The target is a STAS domain-containing protein from Methanoregula.

Target sequence: MENGNITNERSIIMEIHCTKAPELTIVAITGKLDANTIADFQTSCADLPVMPTVLDLSRLEYMSSSALRALLQLKRDFSKQGAPVVIAGSDGLVDKVLRVSGFEQIFVLFPSVDEAVRVMTRGGG

Starting minibinder sequence: SLKKLKKELEKDPEVKKYLKKLKKEYGSEKNQAKYVMENGIFSSLPFDLKVDVFGYFEAVLNQ

In silico complex, binder last:
Amino acid sequence: MENGNITNERSIIMEIHCTKAPELTIVAITGKLDANTIADFQTSCADLPVMPTVLDLSRLEYMSSSALRALLQLKRDFSKQGAPVVIAGSDGLVDKVLRVSGFEQIFVLFPSVDEAVRVMTRGGG
Amino acid sequence: SLKKLKKELEKDPEVKKYLKKLKKEYGSEKNQAKYVMENGIFSSLPFDLKVDVFGYFEAVLNQ
């Protein structure tokens, strides 16, 4: 029963949802992270507290080379302050981009946000 | 343009050498891009330059 009528295209191109907990921040990215949305992503990241961070990519549909560059810069900036940044929940096309780009050599990748949080809060008990 | 982007990348002599090798091995830029996007970049290039080369071939496939 799907009609192909797209008379008013509401482009939810990219959304960021930040969950702040005492020991870490979870940054969930939804939609597409590319040259059209990367400036908004970087503006949002400038407001993040510098602390251990889980990047939740489970709802990310697409990631371009500009996104790879932005994530690398975020990790480098946070590492200067001793704050690890890890990736969780990537699959499909996004997971492939991360792997062929070699990001698994730079980021710790977790299969889920729950697993990442468990590992990152283990010492705090 | 893609031509301008490629010229910027080729300012690094190791990138230029890598791109010549890809052209010899895979021919057209579309074939080179298909290879890179499927398999990654096998070179000793610094990681930042690999990301730049990856972005170039991404653009080749999206034109």

All structures and changes in binding described here were predicted by computation, and none was checked by experiment.

## Mutant 1: positions 41, 47 and 54

The binder mutations Ile41→Pro, Phe47→Asp and Phe54→Met together decreased predicted affinity. Neither the starting binder nor the mutant could be placed reliably on the target, so contacts offered no explanation. The starting sequence remained the working design.

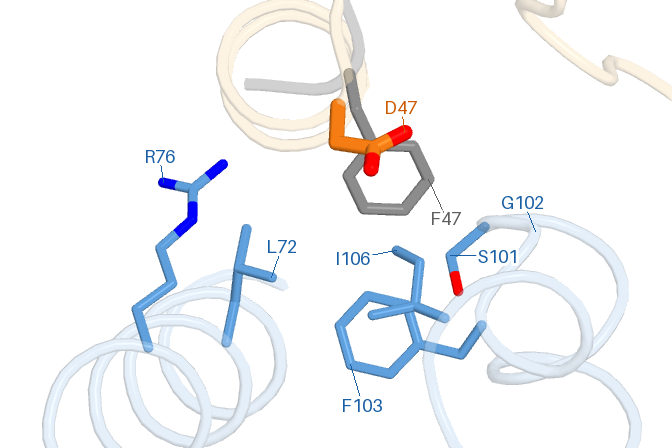
Phe47→Asp near target Leu72, Phe103 and Ile106, with the old side chain in gray, the new one in orange and target residues in blue. Here and below, any dashes link polar atoms that lie close in one sampled model; some don't hold up in repeat predictions, and the text doesn't count them.

## Mutant 2: positions 37, 47 and 58

Combining Met37→Glu, Phe47→Leu and Glu58→Thr gave a poorer predicted binder, which was discarded. Its placement was also uncertain, and no single mutation could be blamed.

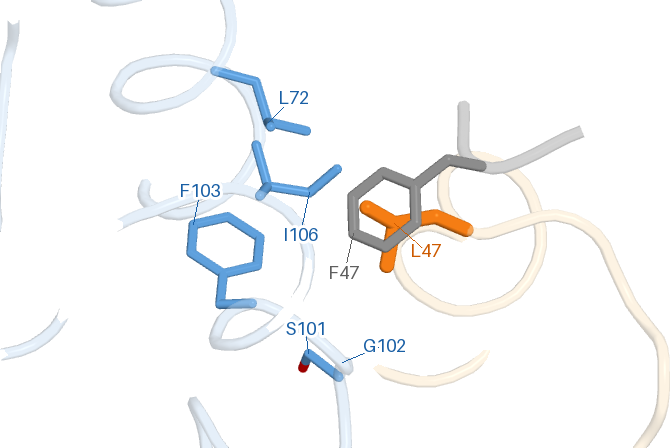
Phe47→Leu beside target Leu72, Phe103 and Ile106.

## Mutant 3: position 52

With Asp52→Ala alone, the modelled interaction got weaker, so Asp52 stayed. This suggested a use for the carboxylate on the binder's fourth helix, although there was no dependable structure to show a partner.

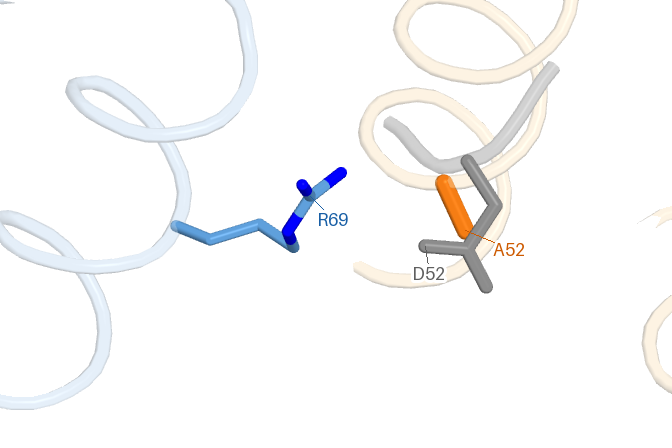
Asp52→Ala with target Arg69.

## Mutant 4: position 62

Asn62→His, near the binder's C-terminus, left predicted affinity essentially unchanged. The binding mode remained unresolved, and the mutation was not adopted.

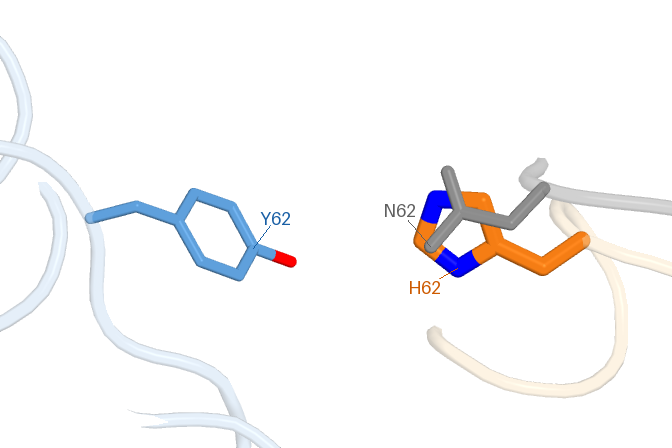
Asn62→His on the binder, near the target's Tyr62.

## Mutant 5: positions 55, 58 and 62

A mutant carrying Gly55→Thr, Glu58→Ile and Asn62→Ser, all in helix 4, was predicted to bind worse and was dropped. Without a trustworthy complex, the cause stayed unclear.

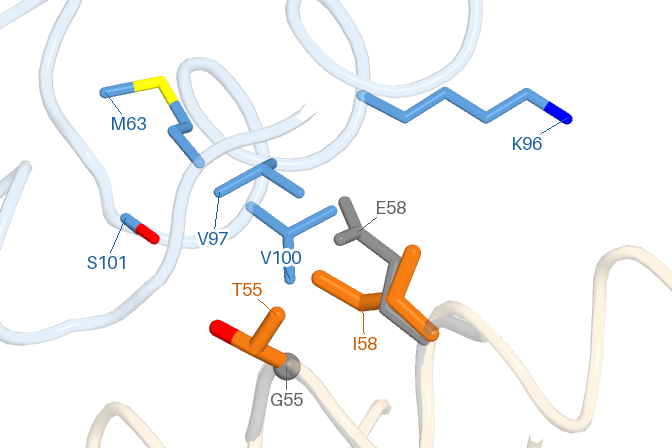
Glu58→Ile and Gly55→Thr near target Met63, Val97 and Val100, with the old binder superimposed on the new pose.

## Mutant 6: position 47

Phe47→Ile greatly increased predicted affinity, and this mutant became the working design. The binder now had a well-defined position, with Ile47 of helix 4 nestled against target Leu72, Gly102, Phe103 and Ile106.

This patch is nonpolar, but so are both side chains, which points to shape as the difference. Isoleucine is compact and branches at its β-carbon, next to the backbone, and it probably fitted where a broad, rigid ring could not.

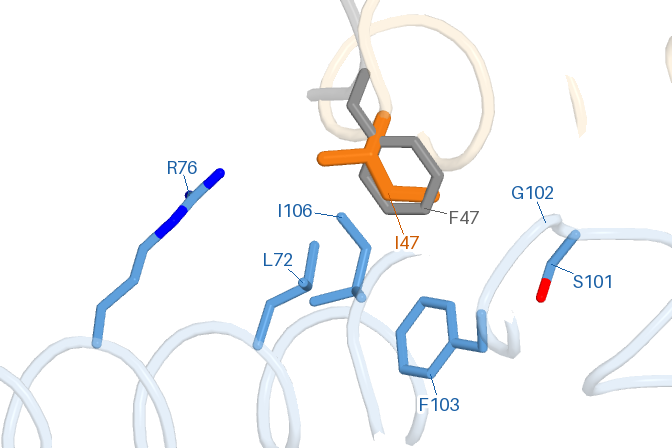
Phe47→Ile among target Leu72, Gly102, Phe103 and Ile106.

## Mutant 7: positions 47, 48 and 52

Ile47→Gly, Asp48→Lys and Asp52→Glu made the modelled interaction much weaker and were rejected. In the working design, Ile47 covered the nonpolar patch, while Asp48 and Asp52 formed salt bridges with target Arg76 and Arg69, respectively. The mutant had no reliable placement. Glycine offers no side chain for packing, and lysine brings positive charge toward an arginine, so either could have contributed.

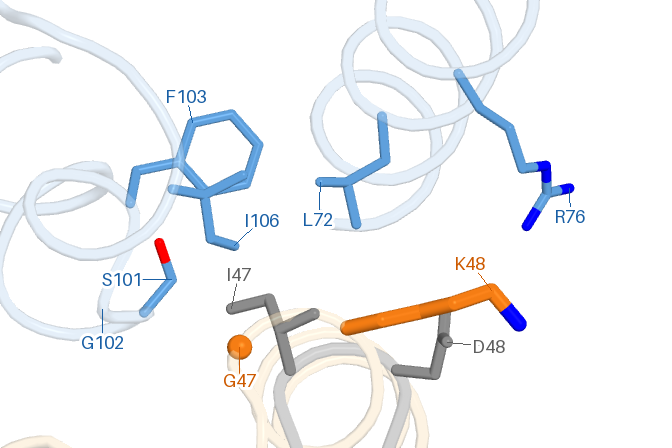
Ile47→Gly and Asp48→Lys with target Leu72, Arg76 and Phe103.

## Mutant 8: position 47

Predicted affinity decreased with Ile47→Val, and the working design kept isoleucine. Valine still met target Leu72, Phe103 and Ile106 but no longer reached Gly102. Being a carbon smaller, it probably filled the patch less completely, and a new contact between binder Phe54 and target Val100 apparently did not compensate.

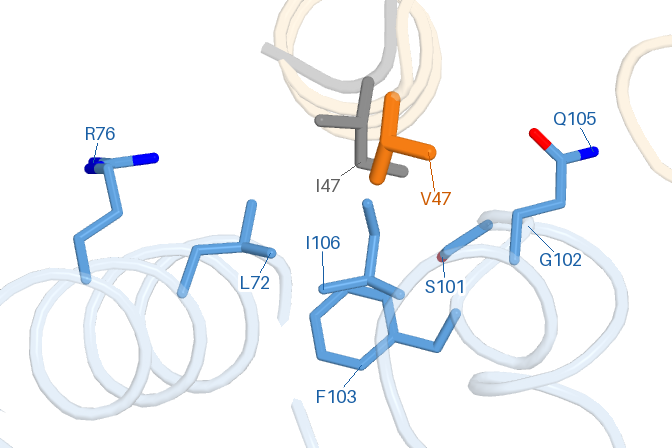
Ile47→Val against target Leu72, Gly102, Phe103 and Ile106.

## Mutant 9: positions 41, 46 and 54

Ile41→Phe, Pro46→Ser and Phe54→Met produced a better predicted binder, and all three were carried forward. Phe54 had rested on target Ser65 and Leu68, whereas Met54 lay against Leu68 and Ser101. In the binder's loop, residue 41 only grazed target Val100 before and after, and residue 46 had no lasting contact in either form. Flexible methionine may have followed the surface more closely than the ring, but its effect was not isolated.

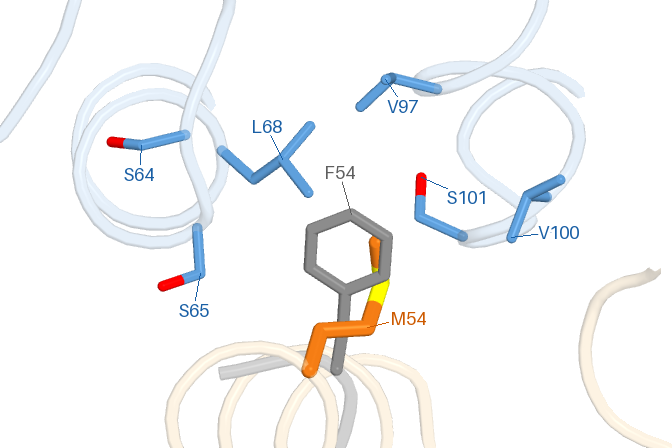
Phe54→Met near target Ser65, Leu68 and Ser101.

## Mutant 10: positions 42, 47 and 51

With Phe42→Ser, Ile47→Val and Val51→Ile, the modelled interaction got stronger, and the set entered the working design. Ile51 kept valine's contacts with target Ser65, Leu68 and Arg69 and also reached Phe103. Val47 gave up target Leu72 but retained Gly102, Phe103 and Ile106. Residue 42 had no consistent partner before or after, while binder Phe41 and Met54 both settled onto target Val100.

Ile47→Val had been unfavorable alone in an earlier background. Here the larger Ile51, one helical turn away, may have made up for the lost bulk, a reminder that neighboring side chains can share a surface.

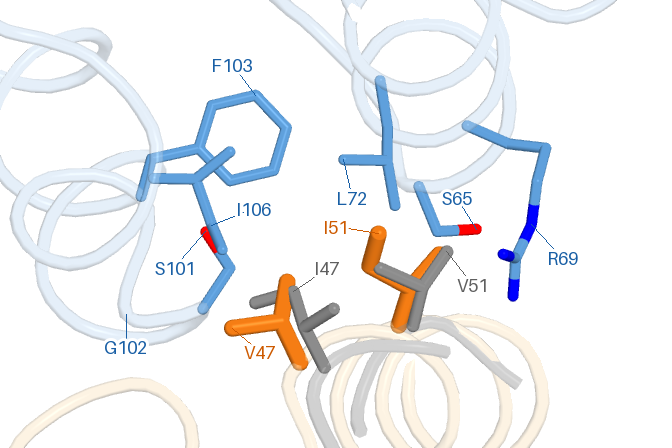
Ile47→Val and Val51→Ile with target Ser65, Arg69, Leu72 and Phe103.

## Mutant 11: positions 38, 52 and 58

Glu38→Lys, Asp52→Glu and Glu58→Asp sharply decreased predicted affinity and were not kept. Reversing the charge at 38 removed a salt bridge to target Lys96. Glu58 had lain against target Ser64 and Ser65, hydrogen bonding to the latter's backbone and side chain, but the shorter Asp58 scarcely reached Ser65. Glu52 still paired with target Arg69, yet binder Asp48 lost its salt bridge and backbone hydrogen bond to that arginine. Side-chain length therefore seemed to matter alongside charge.

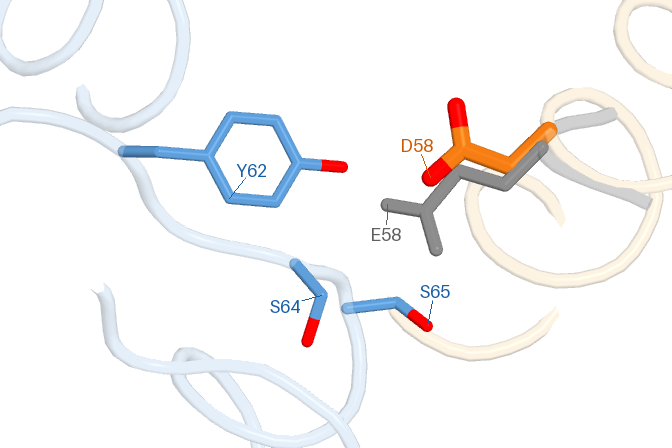
Glu58→Asp beside target Tyr62, Ser64 and Ser65.

## Mutant 12: position 55

The Gly55→Met mutant was predicted to bind far worse, so glycine stayed. Gly55 had only brushed target Ser65. Methionine pressed against Ser65 and Ser66, while binder Ile51 lost its contact with Ser65. The added bulk probably kept helix 4 from seating closely, despite making contacts of its own.

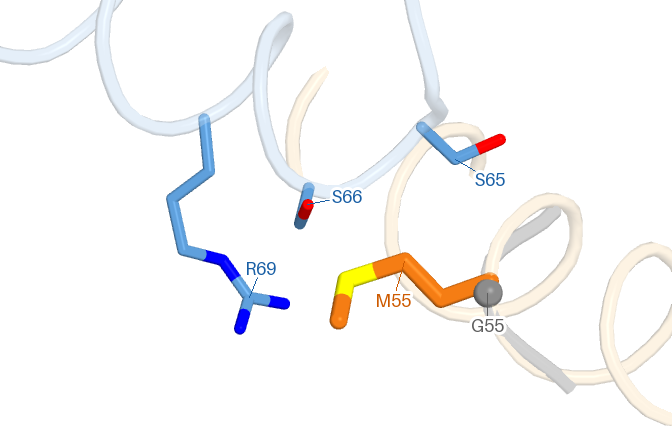
Gly55→Met near target Ser65, Ser66 and Arg69.

## Mutant 13: positions 37, 48 and 58

Met37→Trp, Asp48→Ser and Glu58→His yielded a much poorer predicted binder, which was set aside. Its position on the target was uncertain. Met37 had only skimmed target Lys96 and Val100, whereas Asp48 had paired with Arg69 and Arg76, and Glu58 had hydrogen bonded to Ser65. Losing both carboxylates was a plausible cause, though the bulky tryptophan could also have interfered.

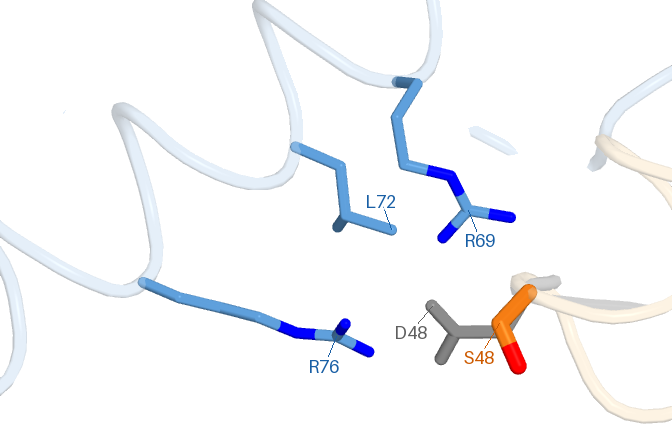
Asp48→Ser with target Arg69, Leu72 and Arg76, the mutant overlaid on the working design's pose.

## Mutant 14: positions 40, 50 and 58

The modelled interaction became far weaker with Gly40→Ala, Lys50→Gln and Glu58→Arg, leaving the working design unchanged. No dependable complex emerged. Gly40 and Lys50 had made only glancing contacts around target Val100, so suspicion fell mainly on Arg58, whose long, positive side chain cannot accept hydrogen bonds as glutamate does.

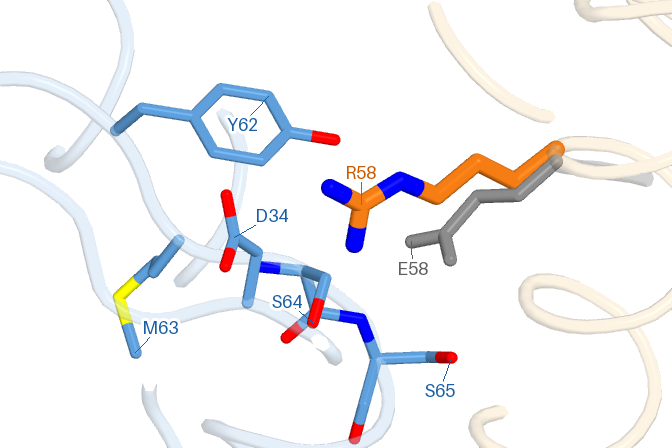
Glu58→Arg near target Asp34, Ser64 and Ser65, the mutant overlaid on the working design's pose.

## Mutant 15: position 51

Ile51→Gln alone caused a large decrease in predicted affinity and was rejected. Isoleucine had been tucked against target Ser65, Leu68, Arg69 and Phe103, and without it the binder could not be placed with confidence. A polar amide probably paid too high a price for shedding water in this largely nonpolar spot.

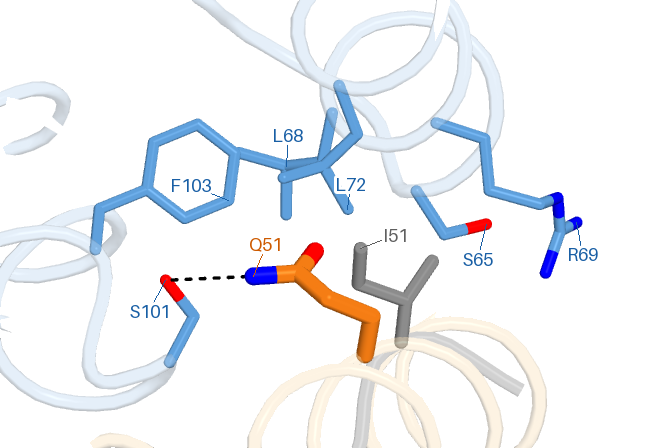
Ile51→Gln among target Ser65, Leu68, Arg69 and Phe103.

## Mutant 16: positions 37, 38 and 41

After Met37→Thr, Glu38→Thr and Phe41→Trp, the binder was predicted to bind much worse, and none was retained. Thr37 lost methionine's faint contacts, Thr38 could not keep the salt bridge to target Lys96, and Trp41 hardly met Val100, where phenylalanine had packed. Binder Met54 also came away from target Val100 and Ser101. Binder Lys50 gained a hydrogen bond to the Val100 backbone and contact with Ser101, apparently too little to offset these losses.

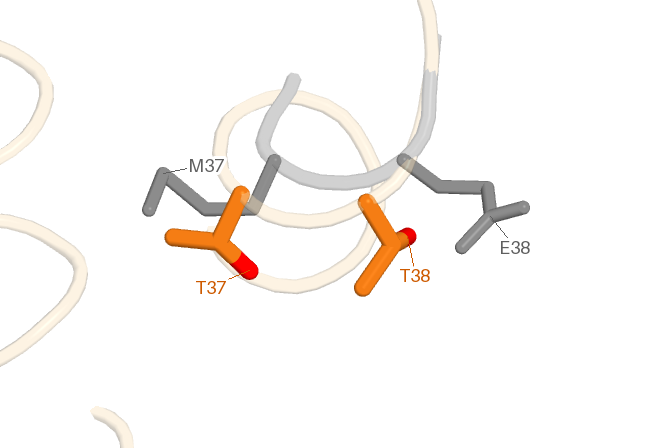
Glu38→Thr and Met37→Thr, with the old binder superimposed on the new pose and no target residue near enough to draw.

## Mutant 17: positions 40, 47 and 51

Gly40→Glu, Val47→Leu and Ile51→Val greatly weakened the modelled interaction and were discarded. Glu40 put a negative charge near target Glu104. Leu47 gained target Leu72 but lost Phe103, and Val51 lost Ser65. The links from binder Glu38 to target Lys96 and from binder Asp48 to target Arg69 also disappeared. Repulsion and altered packing may together have shifted the binder.

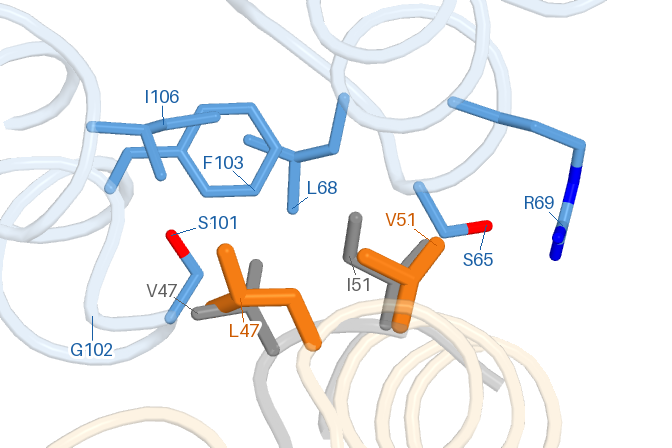
Val47→Leu and Ile51→Val with target Ser65, Leu68, Phe103 and Ile106.

## The resulting design

Mutant 10 was the best design overall, with a confidently modelled interface and far higher predicted affinity than the start. It differed from the start by Ile41→Phe, Phe42→Ser, Pro46→Ser, Phe47→Val, Val51→Ile and Phe54→Met.

Final sequence: SLKKLKKELEKDPEVKKYLKKLKKEYGSEKNQAKYVMENGFSSSLSVDLKIDVMGYFEAVLNQ

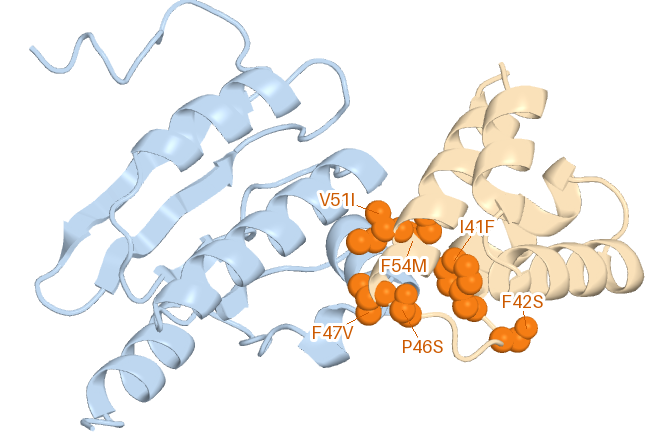
The whole final complex, with the target in pale blue, the binder in pale orange and side chains that differ from the start as orange spheres.

## What this target wants from a binder

The predictions favored a nonpolar stripe along binder helix 4. Position 47 suited a compact, β-branched residue against target Phe103 and Ile106: isoleucine did better in the direct comparison, while valine served alongside Ile51. Isoleucine at 51 and methionine at 54 continued the stripe across target Leu68 toward Val100, where the loop's Phe41 also packed, though each of these arrived with other mutations.

Around this stripe, the predictions favored acidic side chains: Asp48 and Asp52 facing the target's Arg69 and Arg76 region, Glu38 facing Lys96, and Glu58 with enough reach to hydrogen bond to Ser65. Of these, only Asp52 was tested alone.

Single mutations argued against phenylalanine at 47, a polar amide at 51 and bulk in place of Gly55. Combined mutations suggested, less directly, avoiding removal or reversal of the interface's negative charges, a shorter side chain at 58, and an acid at 40 beside target Glu104.